# Designing a minibinder against FabZ

The target is 3-hydroxyacyl-[acyl-carrier-protein] dehydratase FabZ from Legionella pneumophila subsp. pneumophila.

Target sequence: MNESIDINQIFTLLPHRYPFILVDRVIDYKVMEYLIAIKNVTINENFFTGHFPGNPIMPGVLMLEALAQACAILASLSRQPKEGHEFLHYFAGIDNARFKQVVTPGDQLRLEVRLAGQKRDFWRMHGEAYIGDKLACSADLLSAAKEIKK

Starting binder: GFKFSGPLVHYYLDEKGNLVPDPEARIVSLEPDDAKKTVKVVVESPRIVVTNFFKKDGDDIVWNARFEPKSEEAAKRMTIAGSAADGVEYVDN

All structures and binding outcomes here are computed, not measured.

## Trial 1

The binder receives L13→V, N18→Y, A65→I and F67→I. L13 touches target F20, and N18 grazes target P19. On a binder strand, A65 pairs with target I94's backbone, and F67 covers target F91 through I94. Is this an upgrade over the reference, the best design so far?

Result: No, a predicted downgrade. V13 keeps its contact, Y18 and I65 add packing, but I67 packs only against target F91. Losing the broad aromatic ring may be the main cost.

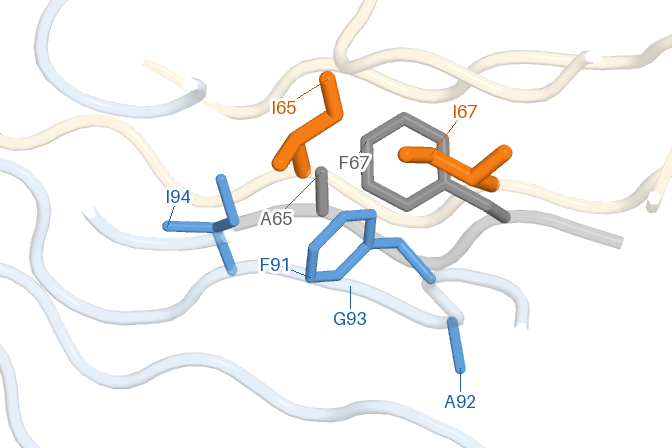
F67→I and A65→I beside target F91 through I94, with old side chains gray, new ones orange and target residues blue. Each close-up shows one of several predicted models, with close polar atoms joined by dashes; the description keeps to bonds found in a majority of the models.

## Trial 2

Binder W63, which lies against target L64, I94 and A97, takes W63→Y. In a loop, M78→Q replaces a side chain touching target F91. Does this undermine what the reference does well?

Result: No, it is predicted to build on it, and both mutations carry forward. Y63 gives up target I94, which binder A65 now touches, and Q78 hydrogen-bonds to target F91's backbone. Either the smaller ring or the new bond could help.

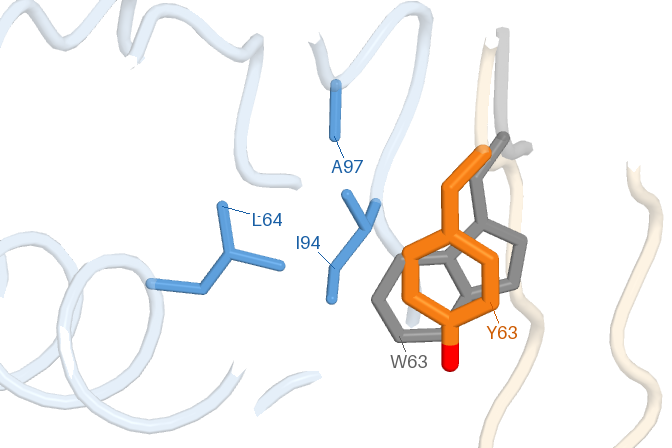
W63→Y near target L64, I94 and A97.

## Trial 3

N64→T changes a strand residue that touches target D95 and hydrogen-bonds to target N96's backbone. A85→M changes one touching target F99. Is this a stronger or weaker candidate?

Result: Neither; it is modelled as equivalent, so the reference stays. Both positions keep their contacts, with threonine's hydroxyl apparently standing in for the amide.

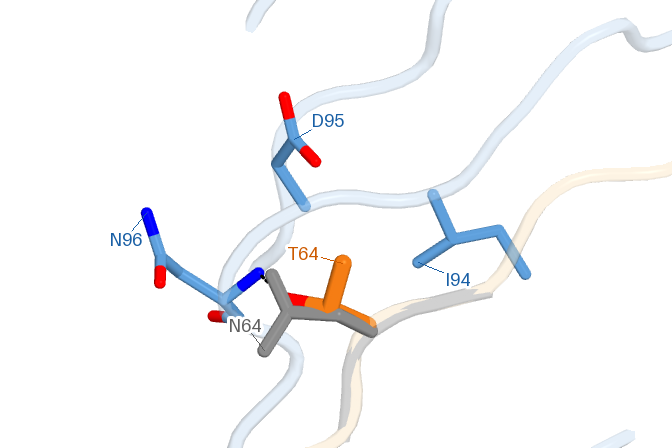
N64→T beside target I94, D95 and N96.

## Trial 4

Binder L19 rests on target F20, and loop residue S83 skims target V61. How do L19→T and S83→T affect affinity?

Result: No effect is discernible in the prediction, and neither is kept. Both threonines reproduce the old contacts, suggesting that position 19 does not need a large hydrophobic group.

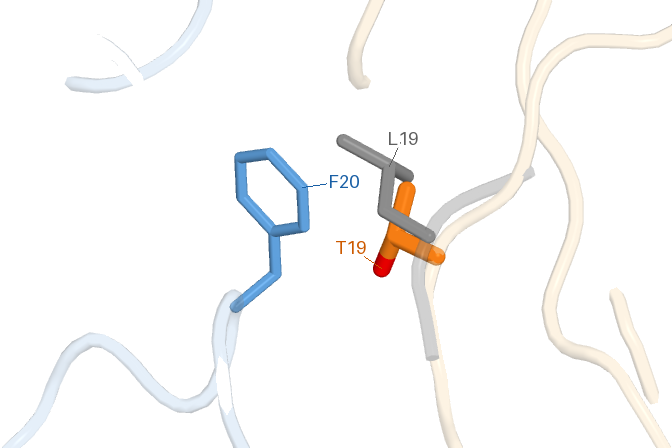
L19→T next to target F20.

## Trial 5

Binder L13 meets target H16 and F20, while helix residue A75 meets target L88 and Y90. Should L13→Y with A75→M be considered a downgrade?

Result: No, a lateral move in the prediction, leaving the reference unchanged. Y13 adds a hydrogen bond to target E65, while M75 loses target L88. These changes may cancel or simply matter little.

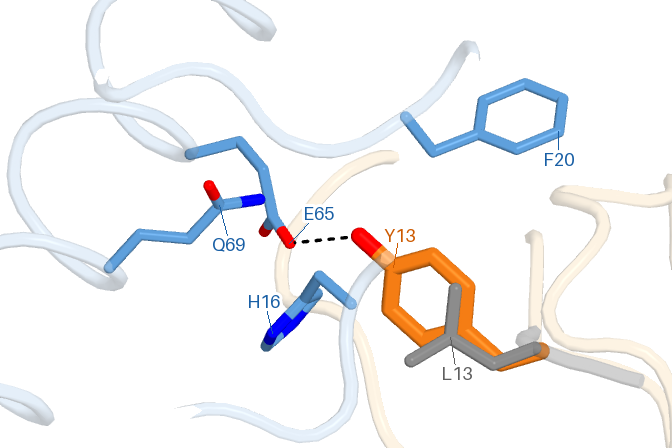
L13→Y with target H16, F20, E65 and Q69.

## Trial 6

On the pairing strand, binder I61 brushes target A97 and R98, and A65 sits against target I94. Are I61→K and A65→M an upgrade?

Result: No, a computed downgrade. Both keep their contacts, but binder Y63, I80 and A85 each lose one. Methionine may crowd the interface, or lysine may be unwelcome near positively charged target R98.

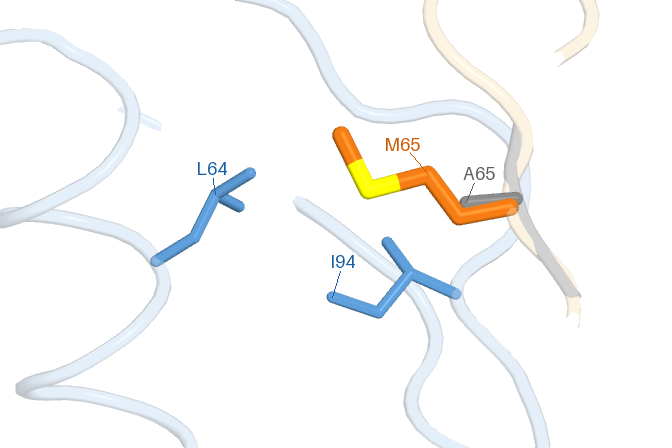
A65→M near target L64 and I94.

## Trial 7

N64→L replaces the amide bonded to target N96. I80→H alters a loop residue nestled among target L64, E65, A68, F91 and I94. Does this undermine the reference?

Result: Yes, predicted binding weakens. Binder L64 cannot make the hydrogen bond, and H80 has no stable contact. A polar ring probably suits this largely hydrophobic pocket poorly.

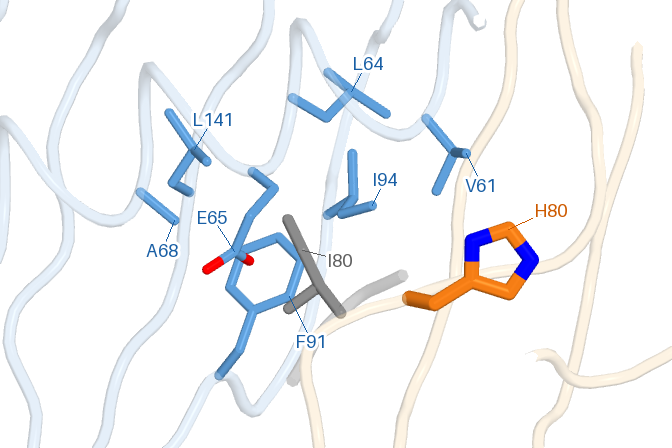
I80→H amid target V61, L64, E65, A68, F91, I94 and L141.

## Trial 8

Binder V62 lies against target N96 and R98, and A65 against target I94. Do V62→Q and A65→R make a stronger or weaker candidate?

Result: Much weaker, by prediction. Q62 adds a hydrogen bond to target N96 and R65 still meets target I94, though binder R66 loses its bond to that residue's backbone. A long, charged side chain at 65 may fit badly beside hydrophobic I94.

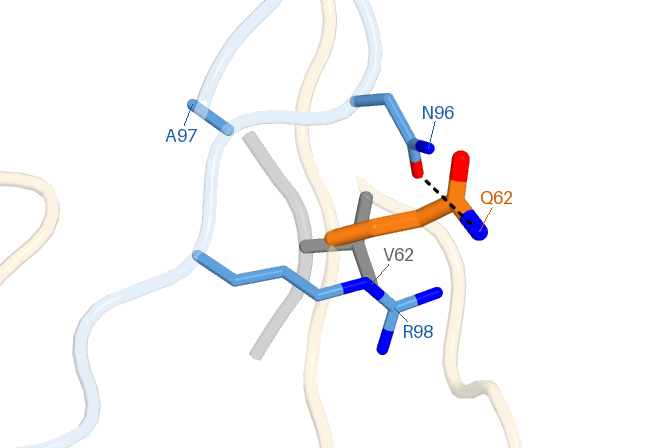
V62→Q beside target N96, A97 and R98.

## Trial 9

L8→G and S83→F alter binder loops, where L8 has no stable target contact and S83 skims target V61. What happens to affinity?

Result: Predicted affinity holds level, and the reference stays. Neither new residue engages the target, which probably explains the tolerance.

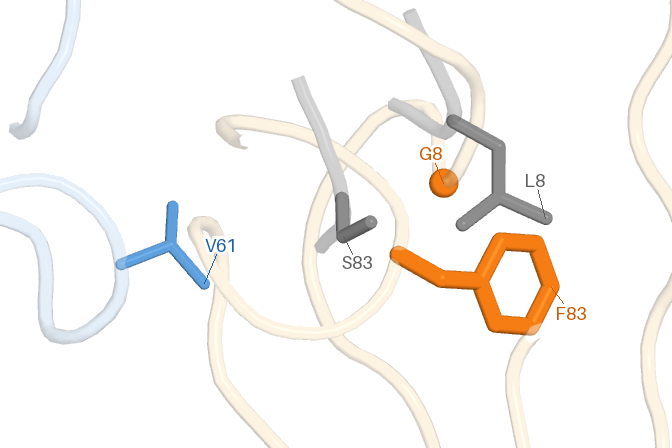
S83→F and L8→G, shown with target V61.

## Trial 10

Binder F67 covers target F91 through I94, and I80 fills the neighboring pocket. Should F67→N with I80→K count as a downgrade?

Result: Yes, a modelled downgrade. N67 retains only its backbone bond to target A92, and K80 merely grazes target H16. Polar replacements appear to forfeit both hydrophobic anchors.

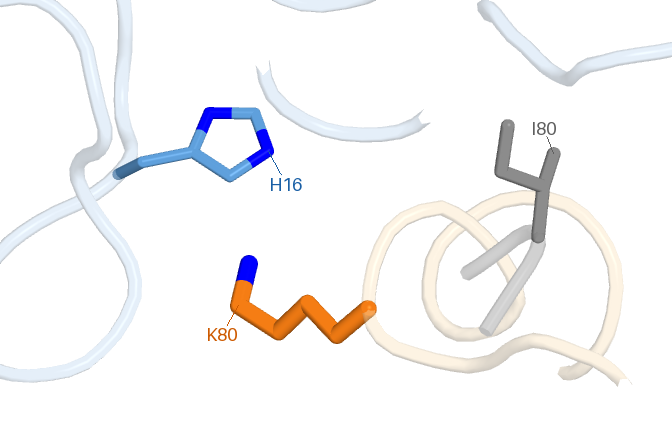
I80→K near target H16, with the old binder overlaid on the new pose.

## Trial 11

Binder L13 touches target H16 and F20. Loop residue D86 touches target P59 and hydrogen-bonds to target G60's backbone. Are L13→F and D86→Y an upgrade?

Result: No, a predicted sideways move, and neither is kept. F13 preserves its contacts, while Y86 trades the hydrogen bond for packing on target H51, perhaps an even exchange.

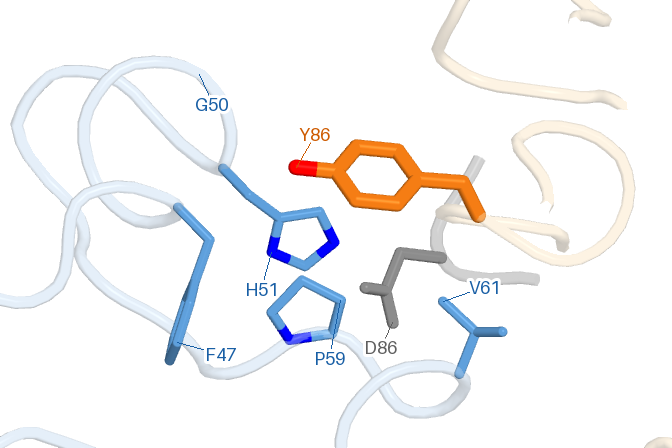
D86→Y near target F47, G50, H51, P59 and V61, with the old binder overlaid on the new pose.

## Trial 12

Binder V62 touches target N96 and R98, and Y63 touches target L64 and A97. Do V62→S and Y63→W undermine the reference?

Result: Yes, in the prediction they do. W63 additionally reaches target V61 and I94, but S62 loses target N96. Valine's packing and preference for strands may matter more than a larger ring.

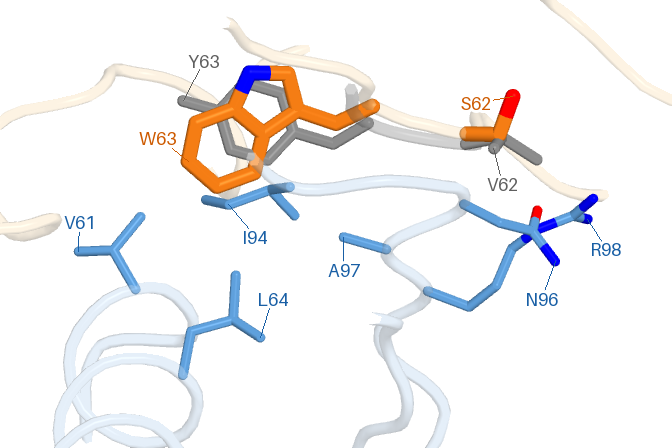
Y63→W and V62→S with target V61, L64, I94, N96, A97 and R98.

## Trial 13

The binder receives R66→S, F67→M, Q78→L and I80→L. R66 forms a salt bridge with target D95, while F67, Q78 and I80 all engage target F91. Is this candidate stronger or weaker?

Result: Weaker, the prediction suggests. The salt bridge goes, M67 packs less widely, L78 disengages and L80 only brushes target E65. Leucine's poor fit hints that shape matters at 80, though the four effects cannot be separated.

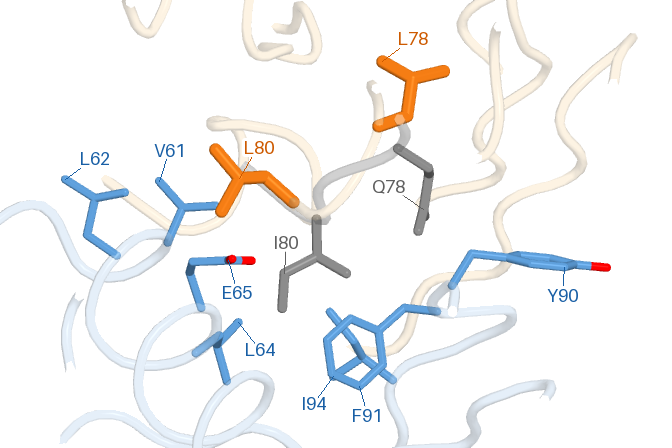
I80→L and Q78→L with target V61, L62, L64, E65, Y90, F91 and I94.

## Trial 14

Binder L19 touches target F20, helix residue K76 touches target L88, G82 skims target V61, and N93 has no stable contact. How do L19→P, K76→R, G82→N and N93→S affect affinity?

Result: Predicted affinity increases, and all four carry forward. R76 keeps target L88 and adds a salt bridge to target E86, a plausible but unisolated source of the gain. Binder P19 still touches target F20, while N82 and S93 make no lasting contact.

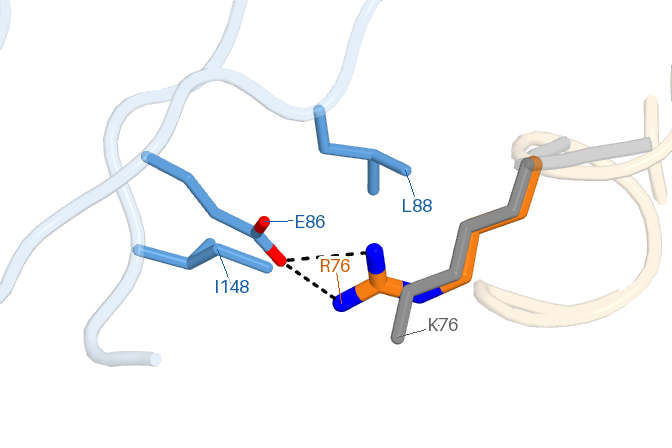
K76→R beside target E86, L88 and I148.

## Trial 15

Binder P19 touches target F20, Y63 touches target L64, I94 and A97, Q78 bonds to target F91, and S83 is free. Is the combination of P19→L, Y63→W, Q78→P and S83→T a downgrade?

Result: Yes, a computed downgrade. W63 and T83 approach target V61, but L19 leaves target F20, and proline cannot supply glutamine's hydrogen bond. Those losses may outweigh the added packing.

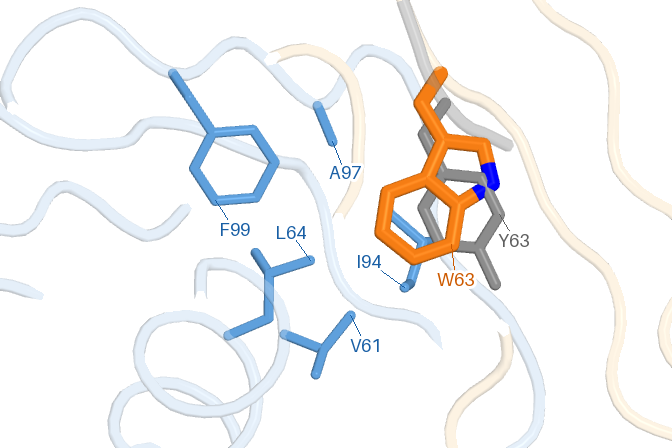
Y63→W with target V61, L64, I94, A97 and F99.

## Trial 16

Binder R66 pairs with the charge of target D95, and F67 spans target F91 through I94. Are R66→H and F67→V an upgrade?

Result: No, a large predicted downgrade. H66 makes a hydrogen bond in place of the salt bridge, and V67 packs only on target F91. Binder Y63 and A65 also lose target I94, suggesting that the strand sits less snugly.

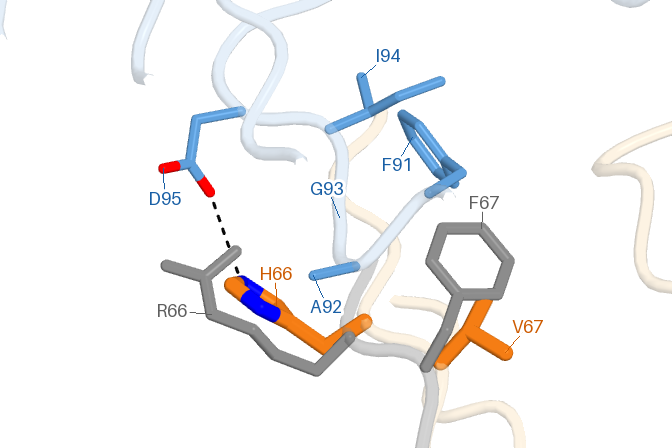
F67→V and R66→H along target F91 through D95.

## Trial 17

Binder I61 brushes target A97, and F67 covers target F91 through I94. Do I61→Y and F67→W undermine the reference?

Result: Yes, modelled binding suffers. Y61 makes only glancing contacts, W67 loses packing on target A92, and binder A65 loses packing on target I94. Being aromatic may not suffice at 67 if the shape differs.

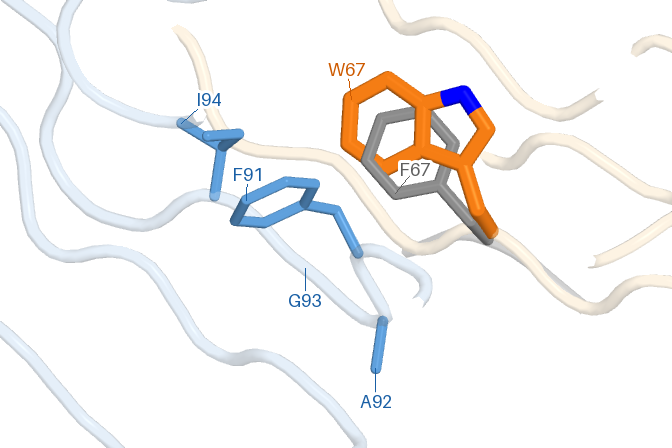
F67→W beside target F91 through I94.

## Trial 18

On a binder strand, N18 grazes target Y18 and P19, and P21 has no stable contact. Do N18→R and P21→A give a stronger or weaker candidate?

Result: Stronger, by prediction, and both are kept. Their own contacts are unchanged and do not explain the gain. Nearby, binder G17 gains a backbone bond to target R17 and binder P19 meets target P19, so the strand may settle closer.

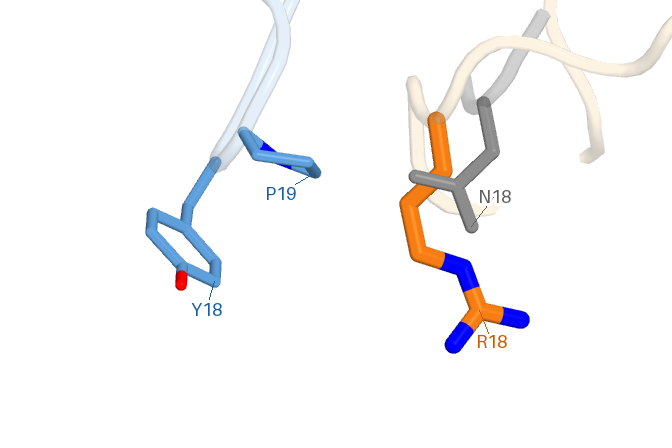
N18→R near target Y18 and P19.

## The final design

The best design overall comes from trial 18 and is predicted to bind far better than the start, with a confidently modelled interface. It carries N18→R, L19→P, P21→A, W63→Y, K76→R, M78→Q, G82→N and N93→S.

Final binder: GFKFSGPLVHYYLDEKGRPVADPEARIVSLEPDDAKKTVKVVVESPRIVVTNFFKKDGDDIVYNARFEPKSEEAARRQTIANSAADGVEYVDS

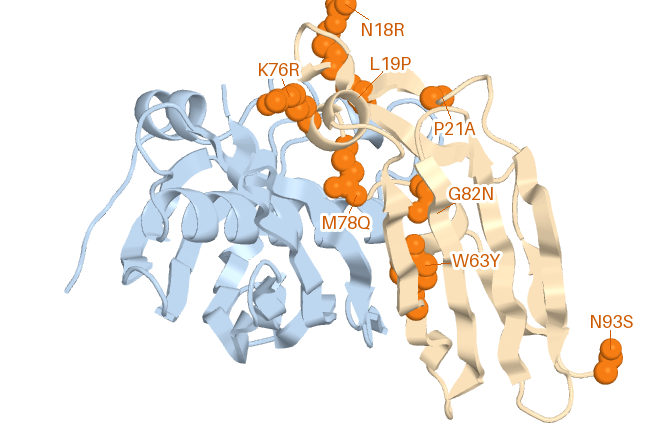
The final complex, with the target pale blue, the binder pale orange and side chains changed from the start as orange spheres.

## What this target wants

The predictions favor a binder strand, positions 63 to 67, paired with target A92 through A97 and backed by two hydrophobic anchors. These are phenylalanine at 67, over target F91 through I94, and isoleucine at 80, in the adjacent pocket. Along the strand, they favor valine at 62, tyrosine at 63, a small hydrogen-bonding residue at 64 and alanine at 65.

Around this core, the best model matches charges: binder D57 and D60 with target R98, R66 with target D95, and R76 with target E86. Binder Q78 bonds to target F91's backbone, while binder L13 and P19 cover target F20. Positions 13, 83, 85 and 86 appear tolerant.

The predictions argue against replacing either anchor, enlarging 65, or giving up the polar contacts at 66 and 78. Since every trial combines mutations, these preferences for single positions remain inferences.